The target is the glucose-like IIB component of a bacterial PTS system.

Target sequence: MNYESLAETILHFIGGKENVKEITYCATRLRFTLVDDSKANTATLNATKGVKGVLCRGGQYQIVIGWDVGNVYKEIIRIGNFDAVNWFQ

Starting antibody Fv, with its heavy chain (HC) and light chain (LC) each numbered sequentially: VH: EVQLQQSGAELVKPGASVKLSCTASGFTVKDFSMHWVKQRPEQGLEWIGRIFISLGSIKYDPKFQGKATITADTSSNAAYLQLSSLTSEDTAVYFCARLDNLGDYWGQGTLVTVSS VL: DIVLTQSPASLAVSLGQRATISCRASESISDDGIEELHWYQQKPGQPPKLLIYRVSYLESGIPTRFSGSGSRTDFTLTINPVEADDVATYYCQQDGSYSRAFGGGTKLEIK

The two are predicted to dock like this:
């Protein structure tokens, strides 16, 4: 169990890399814009060690990680081969 | 309930290859990271590598590069460990495990004995 | 490569007493104050069983007499009080970005 395994779990249960339109993060949360919200498994994500909560607000699927969210974000970007959108956070 | 059932003990000759299986129930192998761990008699545990099919991720400890090949098969819901060019140093119990942020589940282990 | 050195290699403890097992990493494993250091229990003929993850978090179903502490390079598993069911070998395990290593193990026996 490490940041890589947490990122793998999150990416899989958010519906896979194909289900991600956009990802950013702030303070303690990952913030996803999903292609299809129904593909995300909220119950499984809430049960994941390292996930403190899941919220759906303002068209975003938000996952509360904590102060180490930046480390998880970096692993998600690497694993999913995404372009980073918030370079100054 | 999550269970990992490993194939039976193997007695093999030096220089041969062996393929061990680990069949999962209670979850789909393609959706989780599947690990292999070696334990020689009266020695510690050594991580061999892991596979995560859905994310296209396979990793090996450098000591097992060229020795071990990890695969998985969605249709049989199983992970596999192939060991090549067997020597007495490969005599060990081999565990499969699902190790992630949702749980920590181990198979019962498979004894491989390399003997001439 | 990070090497985990456990001490002692074996110990014998009376029922009801405290057992203390040490794990030392060859270099700091801290990443922003988080250490991915875990403790496993293994009984003969059984697979390893996770006791403690991330230094001090107790796995579901594990008795509170097991506890973990430490940081950076020095980590401790404490069993207090020791019960007969605790006869086993204990392993620390590091699961970081640069290596995945197990300690050499510590065998606990009852006096």

All structures and binding effects described here are computed predictions, and none is a laboratory measurement.

## Mutant 1: HC F52R and HC N101W

HC F52, in CDR-H2, rests against target E8 and H12. HC N101, in CDR-H3, contacts target M1, L6, T48 and K49 and hydrogen-bonds to S5 and the backbone of L6 and K49. Swapping both is predicted to impair binding severely, and no reliable pose emerges. Either swap could be responsible. The starting design remains the incumbent, the best design so far.

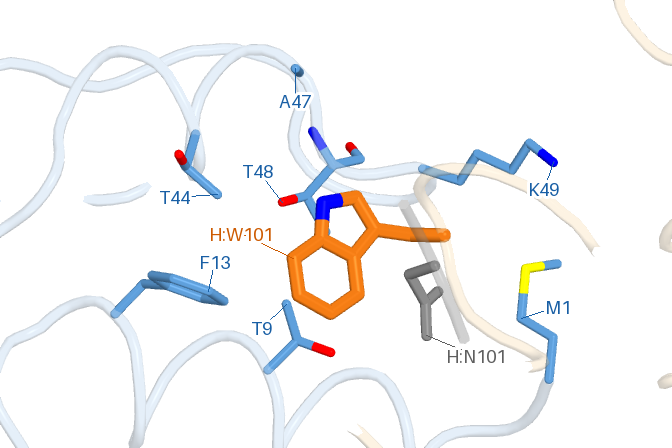
HC N101W overlaid on the starting pose near target M1, T48 and K49, with the old side chain gray, the new one orange and target residues blue. These views use one predicted model apiece and draw its polar contacts as dashes; a bond that most other predictions lack is treated as absent in the text.

## Mutant 2: HC N101W

Here only HC N101 changes, in its site between the target's N-terminus and the loop bearing K49. The mutant scores above the starting design and becomes the incumbent.

The tryptophan keeps the hydrogen bonds to target S5 and the K49 backbone, gives up T48 and the bond to L6, and reaches N2 and G50, bonding to the N2 backbone. LC G96 also bonds to target N2, while HC L55 loses target L11. The indole probably fills the site better while still offering a hydrogen-bond donor. Suspicion for mutant 1 now falls on HC F52R.

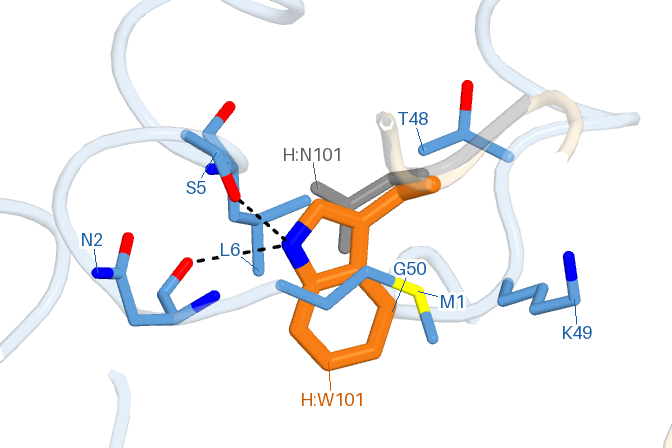
HC N101W with target M1, N2, S5, L6, T48, K49 and G50.

## Mutant 3: LC Y53E

LC Y53 is a framework residue lying against target M1 and K49. With glutamate here, predicted binding falls sharply and the complex has no dependable pose. A charge pair with K49 looks plausible, but LC E59 already supplies one. The ring's cover for the methionine and the lysine's hydrocarbon stem probably matters more.

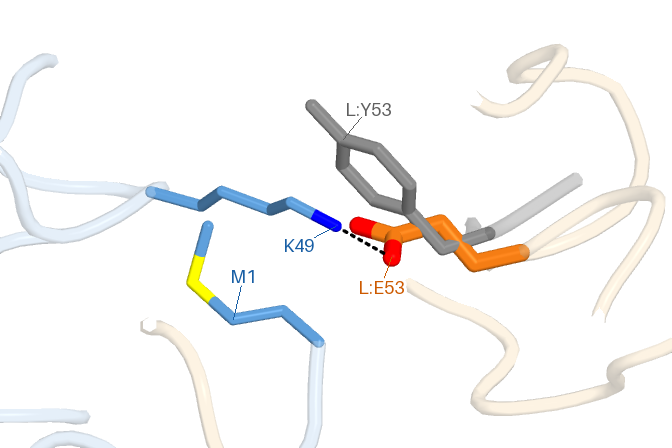
LC Y53E with target M1 and K49.

## Mutant 4: HC L102V

In the incumbent, HC L102 of CDR-H3 nestles against target T9, T44, A47 and T48. Valine scores below it. Of those partners only T44 remains, which suggests that being hydrophobic is not enough: the side chain also needs the length to span this patch.

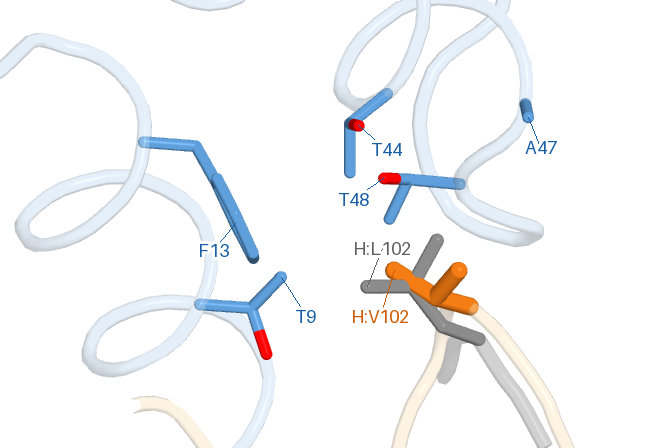
HC L102V with target T9, F13, T44, A47 and T48.

## Mutant 5: HC W101M and LC H38M

HC W101 lies between target M1 and K49, and LC H38, in CDR-L1, touches M1 and hydrogen-bonds to its backbone. The double swap scores far below the incumbent and cannot be placed with confidence. Methionine offers neither a ring nor a side-chain hydrogen-bond donor, so both sites may suffer, but their shares cannot be separated.

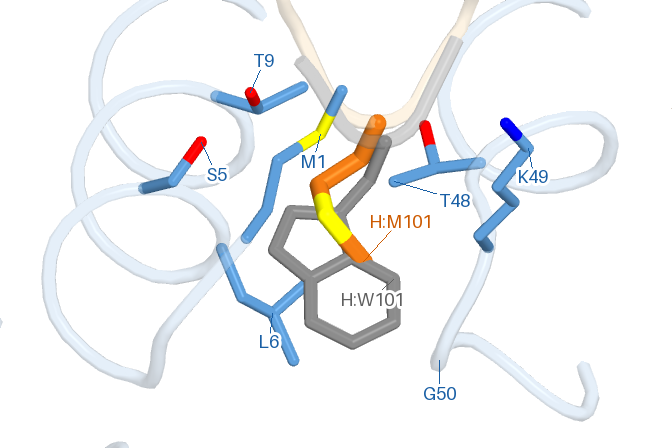
HC W101M with target M1, S5, L6, T48, K49 and G50.

## Mutant 6: HC F52K

Lysine replaces the HC phenylalanine that lies over target E8 and H12. The model predicts much poorer binding and settles on no trustworthy pose. Although E8 is acidic, a flexible cation is apparently a poor substitute for a flat face against the helix.

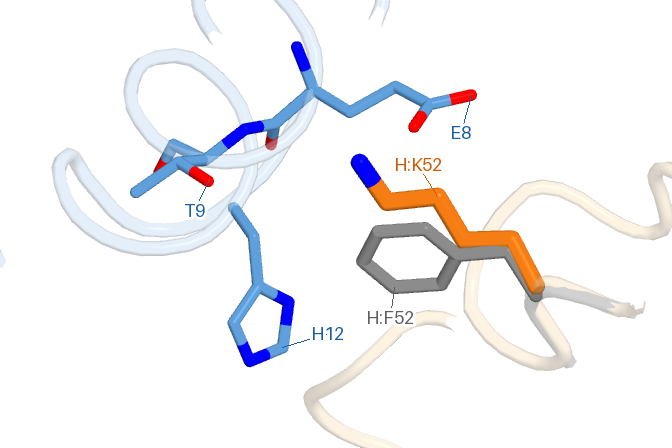
HC F52K overlaid on the incumbent's pose, with target E8, T9 and H12.

## Mutant 7: LC R54F

LC R54, in CDR-L2, forms a salt bridge with target D68 in the incumbent. Phenylalanine is predicted to impair binding.

The ring only grazes target M1 and N2. LC I34 and LC E36 pick up contacts with target Y3, but LC D32 loses its hydrogen bond to N71 and LC D95 its packing against N2. The gains seem not to repay the lost salt bridge and these other losses.

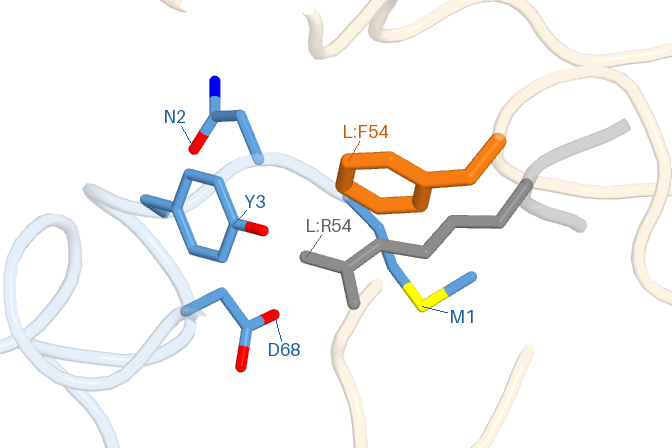
LC R54F with target M1, N2, Y3 and D68.

## Mutant 8: LC R54K

This swap keeps a positive charge at the LC position that pairs with target D68. It too scores below the incumbent. Lysine makes no lasting target contact, and the bond from LC D32 to target N71 again disappears. Arginine's longer reach and broad guanidinium group probably matter as well as its charge.

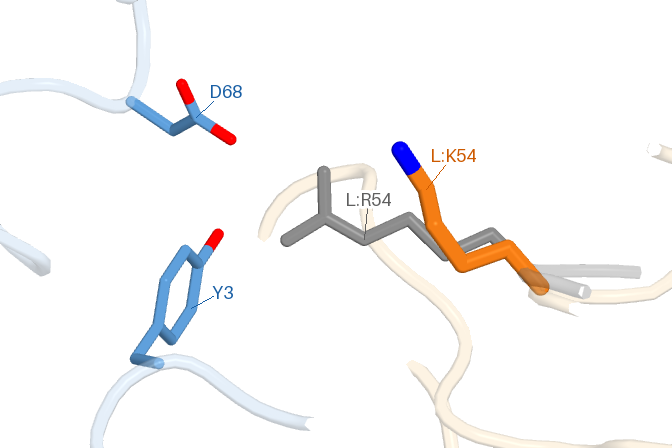
LC R54K with target Y3 and D68.

## Mutant 9: LC D95M

LC D95, in CDR-L3, touches target M1 and N2 and hydrogen-bonds to the M1 backbone. Methionine brings a large drop in predicted binding, leaving the pose uncertain. The likely cause is that a longer, nonpolar side chain cannot stand in for a compact carboxylate beside the polar end of the target chain.

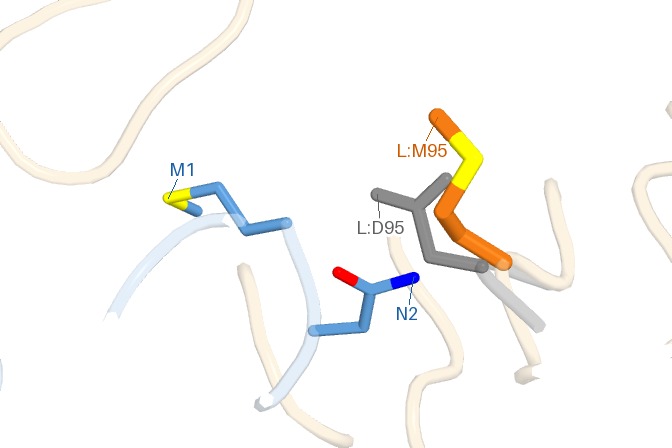
LC D95M with target M1 and N2.

## Mutant 10: LC E36D

LC E36, in CDR-L1, sits against target N2. Shortening it by one methylene is predicted to improve binding, and this mutant takes over as incumbent, with HC N101W retained.

Aspartate still touches N2, and the new contact is an indirect one, between LC R54 and target Y3. The smaller acid may let its neighbours settle closer, though the contacts explain the gain only in part.

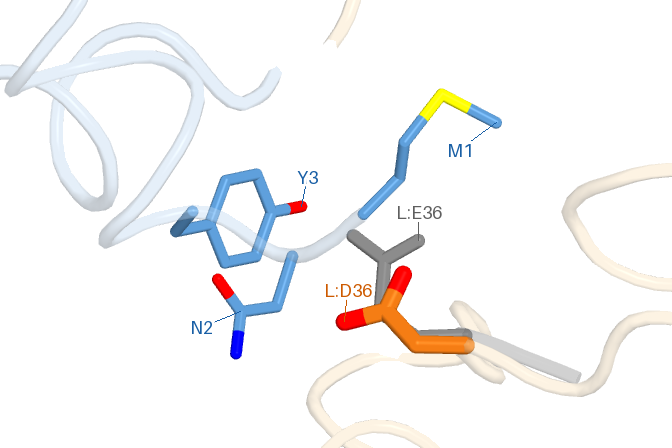
LC E36D with target M1, N2 and Y3.

## Mutant 11: LC V55A

LC V55, in CDR-L2, has no persistent contact with the target. The alanine mutant scores far below the incumbent, and its pose shifts. Alanine makes no steady contact either, so direct contacts do not explain the result. Valine may support the loop that presents LC R54.

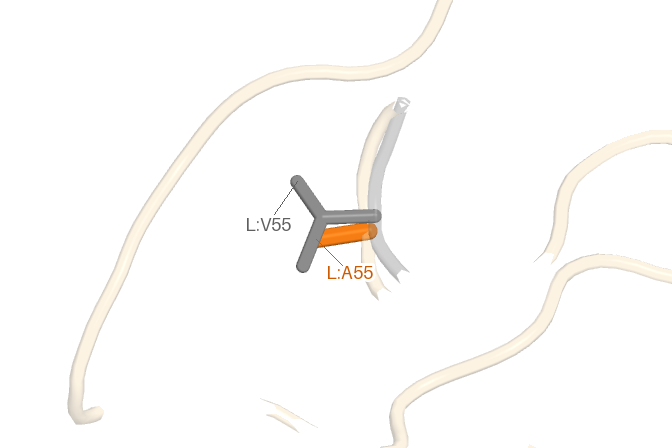
LC V55A, with no target residue near enough to be drawn.

## Mutant 12: HC G103Y

HC G103, in CDR-H3, just brushes target K49. Tyrosine is predicted to impair binding greatly, and no convincing pose is found. There may be no room for a ring, or the loop may need glycine's backbone freedom to position HC W101 and L102.

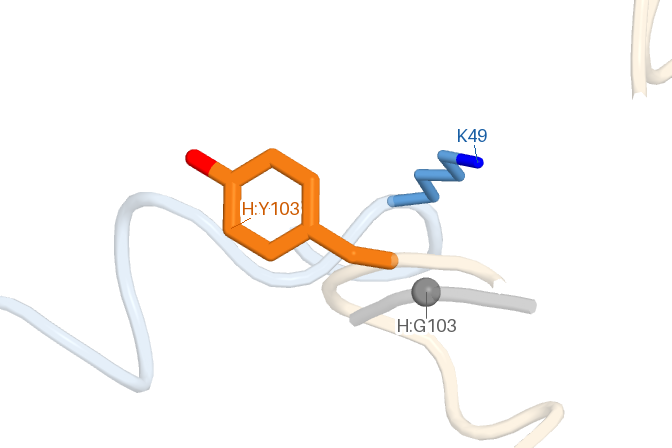
HC G103Y with target K49.

## Mutant 13: HC D31Q

HC D31, in CDR-H1, both touches and hydrogen-bonds to target H12. The incumbent scores above the glutamine mutant. Glutamine keeps the contact without the hydrogen bond, and HC F52 loses its hold on H12 too. The short carboxylate probably helps hold the imidazole where the phenylalanine can meet it.

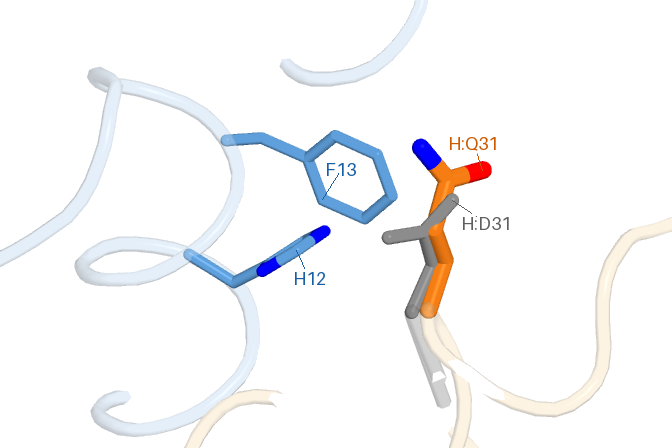
HC D31Q with target H12 and F13.

## Mutant 14: HC S54R

HC S54, in CDR-H2, makes only glancing contact with target H12. Arginine scores far below serine and yields no credible pose. A bulky cation may crowd the histidine, which already has HC D31 and F52 around it.

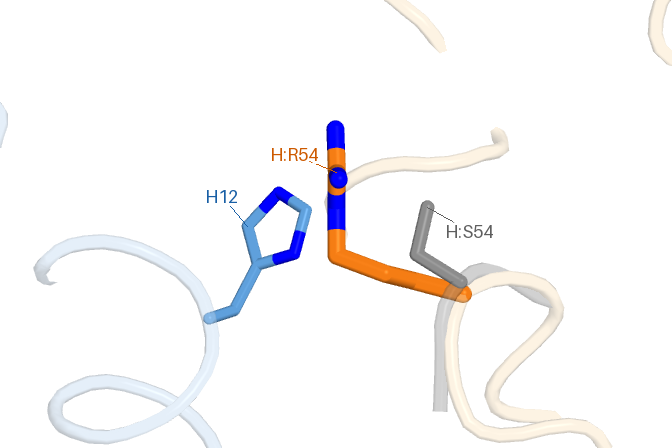
HC S54R overlaid on the incumbent's pose, with target H12.

## Mutant 15: HC L55I and LC D31Q

HC L55, in CDR-H2, lies against target E8, while LC D31, in CDR-L1, scarcely reaches target Y3. Together the swaps are predicted to improve binding, and both pass into the new incumbent.

The isoleucine covers target E8, L11 and H12, HC S54 closes in on H12, and the glutamine rests against Y3. A beta-branched side chain may fit the helix better, and a longer, neutral one may suit the tyrosine. Neither swap is tested alone, so the credit belongs to the pair.

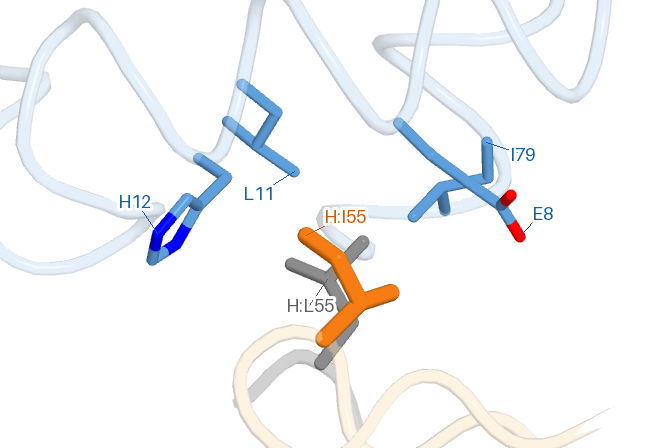
HC L55I with target E8, L11, H12 and I79.

## Mutant 16: HC F52R

Arginine is now the sole swap at HC F52, which still contacts target E8 and H12. Predicted binding falls steeply, with no reliable pose. This agrees with mutants 1 and 6. Both cations probably sacrifice aromatic packing, and E8 already has a positive partner in HC R50.

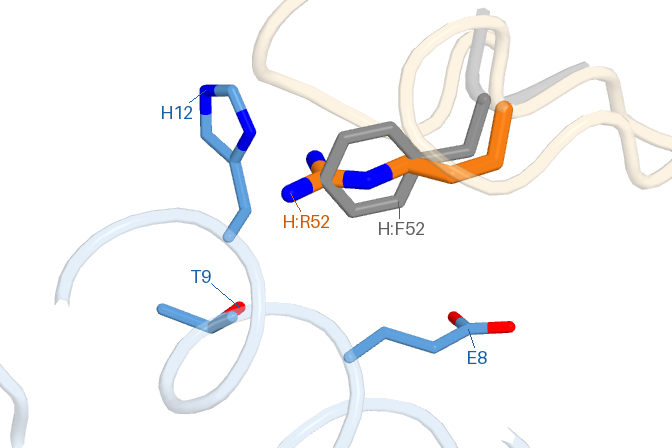
HC F52R overlaid on the incumbent's pose, with target E8, T9 and H12.

## Mutant 17: HC S57T

HC S57, in CDR-H2, is at the edge of contact with target E8. The threonine mutant scores above the incumbent and replaces it. Threonine hydrogen-bonds to E8, and LC S97 gains a hydrogen bond to target E4. The added methyl group plausibly restricts the hydroxyl to a useful orientation.

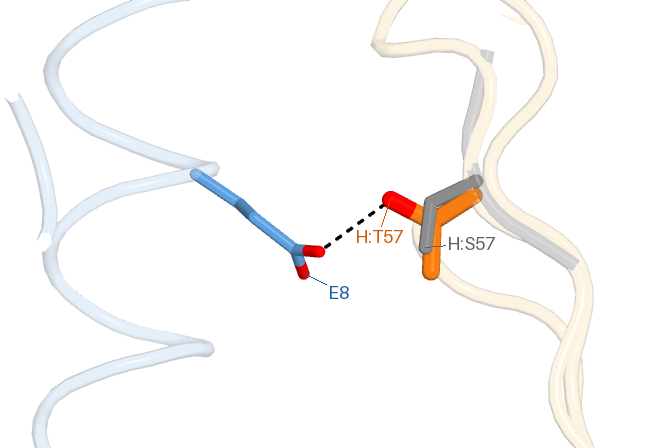
HC S57T with target E8.

## Mutant 18: LC R54L

LC R54 now lies against target Y3 as well as pairing with D68. Leucine is predicted to impair binding badly. It holds no steady target contact, and LC S97 loses its bond to target E4, although LC G96 gains a backbone bond to N2. Like phenylalanine and lysine, leucine fails to keep the D68 salt bridge, the likely common cause.

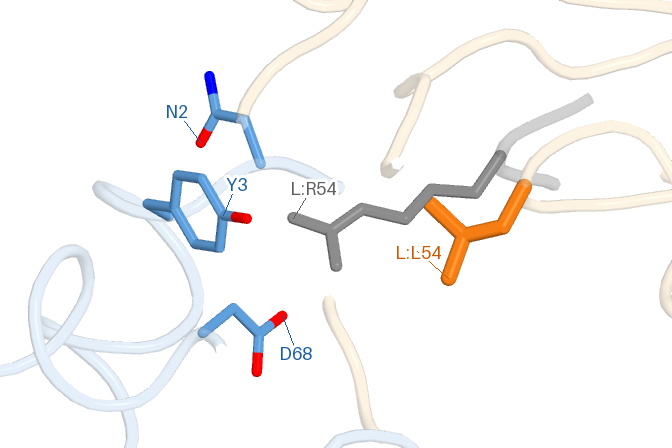
LC R54L with target N2, Y3 and D68.

## What the target wants

The best design is mutant 17, which carries HC L55I, S57T and N101W with LC D31Q and E36D. It scores far above the starting design, and its interface is predicted with confidence.

Its sequence: VH: EVQLQQSGAELVKPGASVKLSCTASGFTVKDFSMHWVKQRPEQGLEWIGRIFISIGTIKYDPKFQGKATITADTSSNAAYLQLSSLTSEDTAVYFCARLDWLGDYWGQGTLVTVSS VL: DIVLTQSPASLAVSLGQRATISCRASESISQDGIEDLHWYQQKPGQPPKLLIYRVSYLESGIPTRFSGSGSRTDFTLTINPVEADDVATYYCQQDGSYSRAFGGGTKLEIK

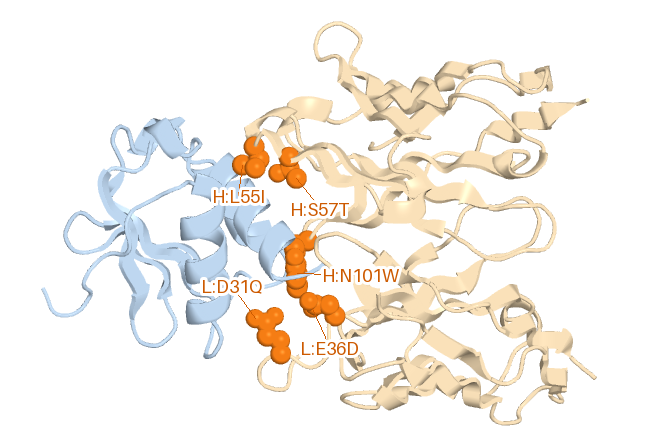
The whole complex, with the target pale blue, the binder pale orange and the side chains that differ from the start as orange spheres.

Around the target's N-terminus and K49, the predictions favor rings and hydrogen-bonding groups: tryptophan at HC 101, tyrosine at LC 53 and aspartates at LC 36 and 95. LC H38 also bonds to the M1 backbone, though it is never tested alone. Nearby, target T44, A47 and T48 suit a hydrophobic side chain with leucine's reach at HC 102.

Along the helix bearing target E4, E8 and H12, the predictions favor phenylalanine at HC 52, aspartate at HC 31, a small residue at HC 54 and threonine at HC 57. Isoleucine at HC 55 is supported jointly with glutamine at LC 31, which meets target Y3. Target D68 is best served by arginine at LC 54. The modelled salt bridges from HC R50, HC K59 and LC E59 remain untested.

The predictions argue against trading a well-packed ring for a charge merely because an opposite charge lies nearby. They also disfavor bulky residues at HC 54 and 103, and trimming LC V55 even though it makes no steady target contact. Apart from the tryptophan, the favored swaps are modest changes in length, branching or charge that leave the main anchors in place.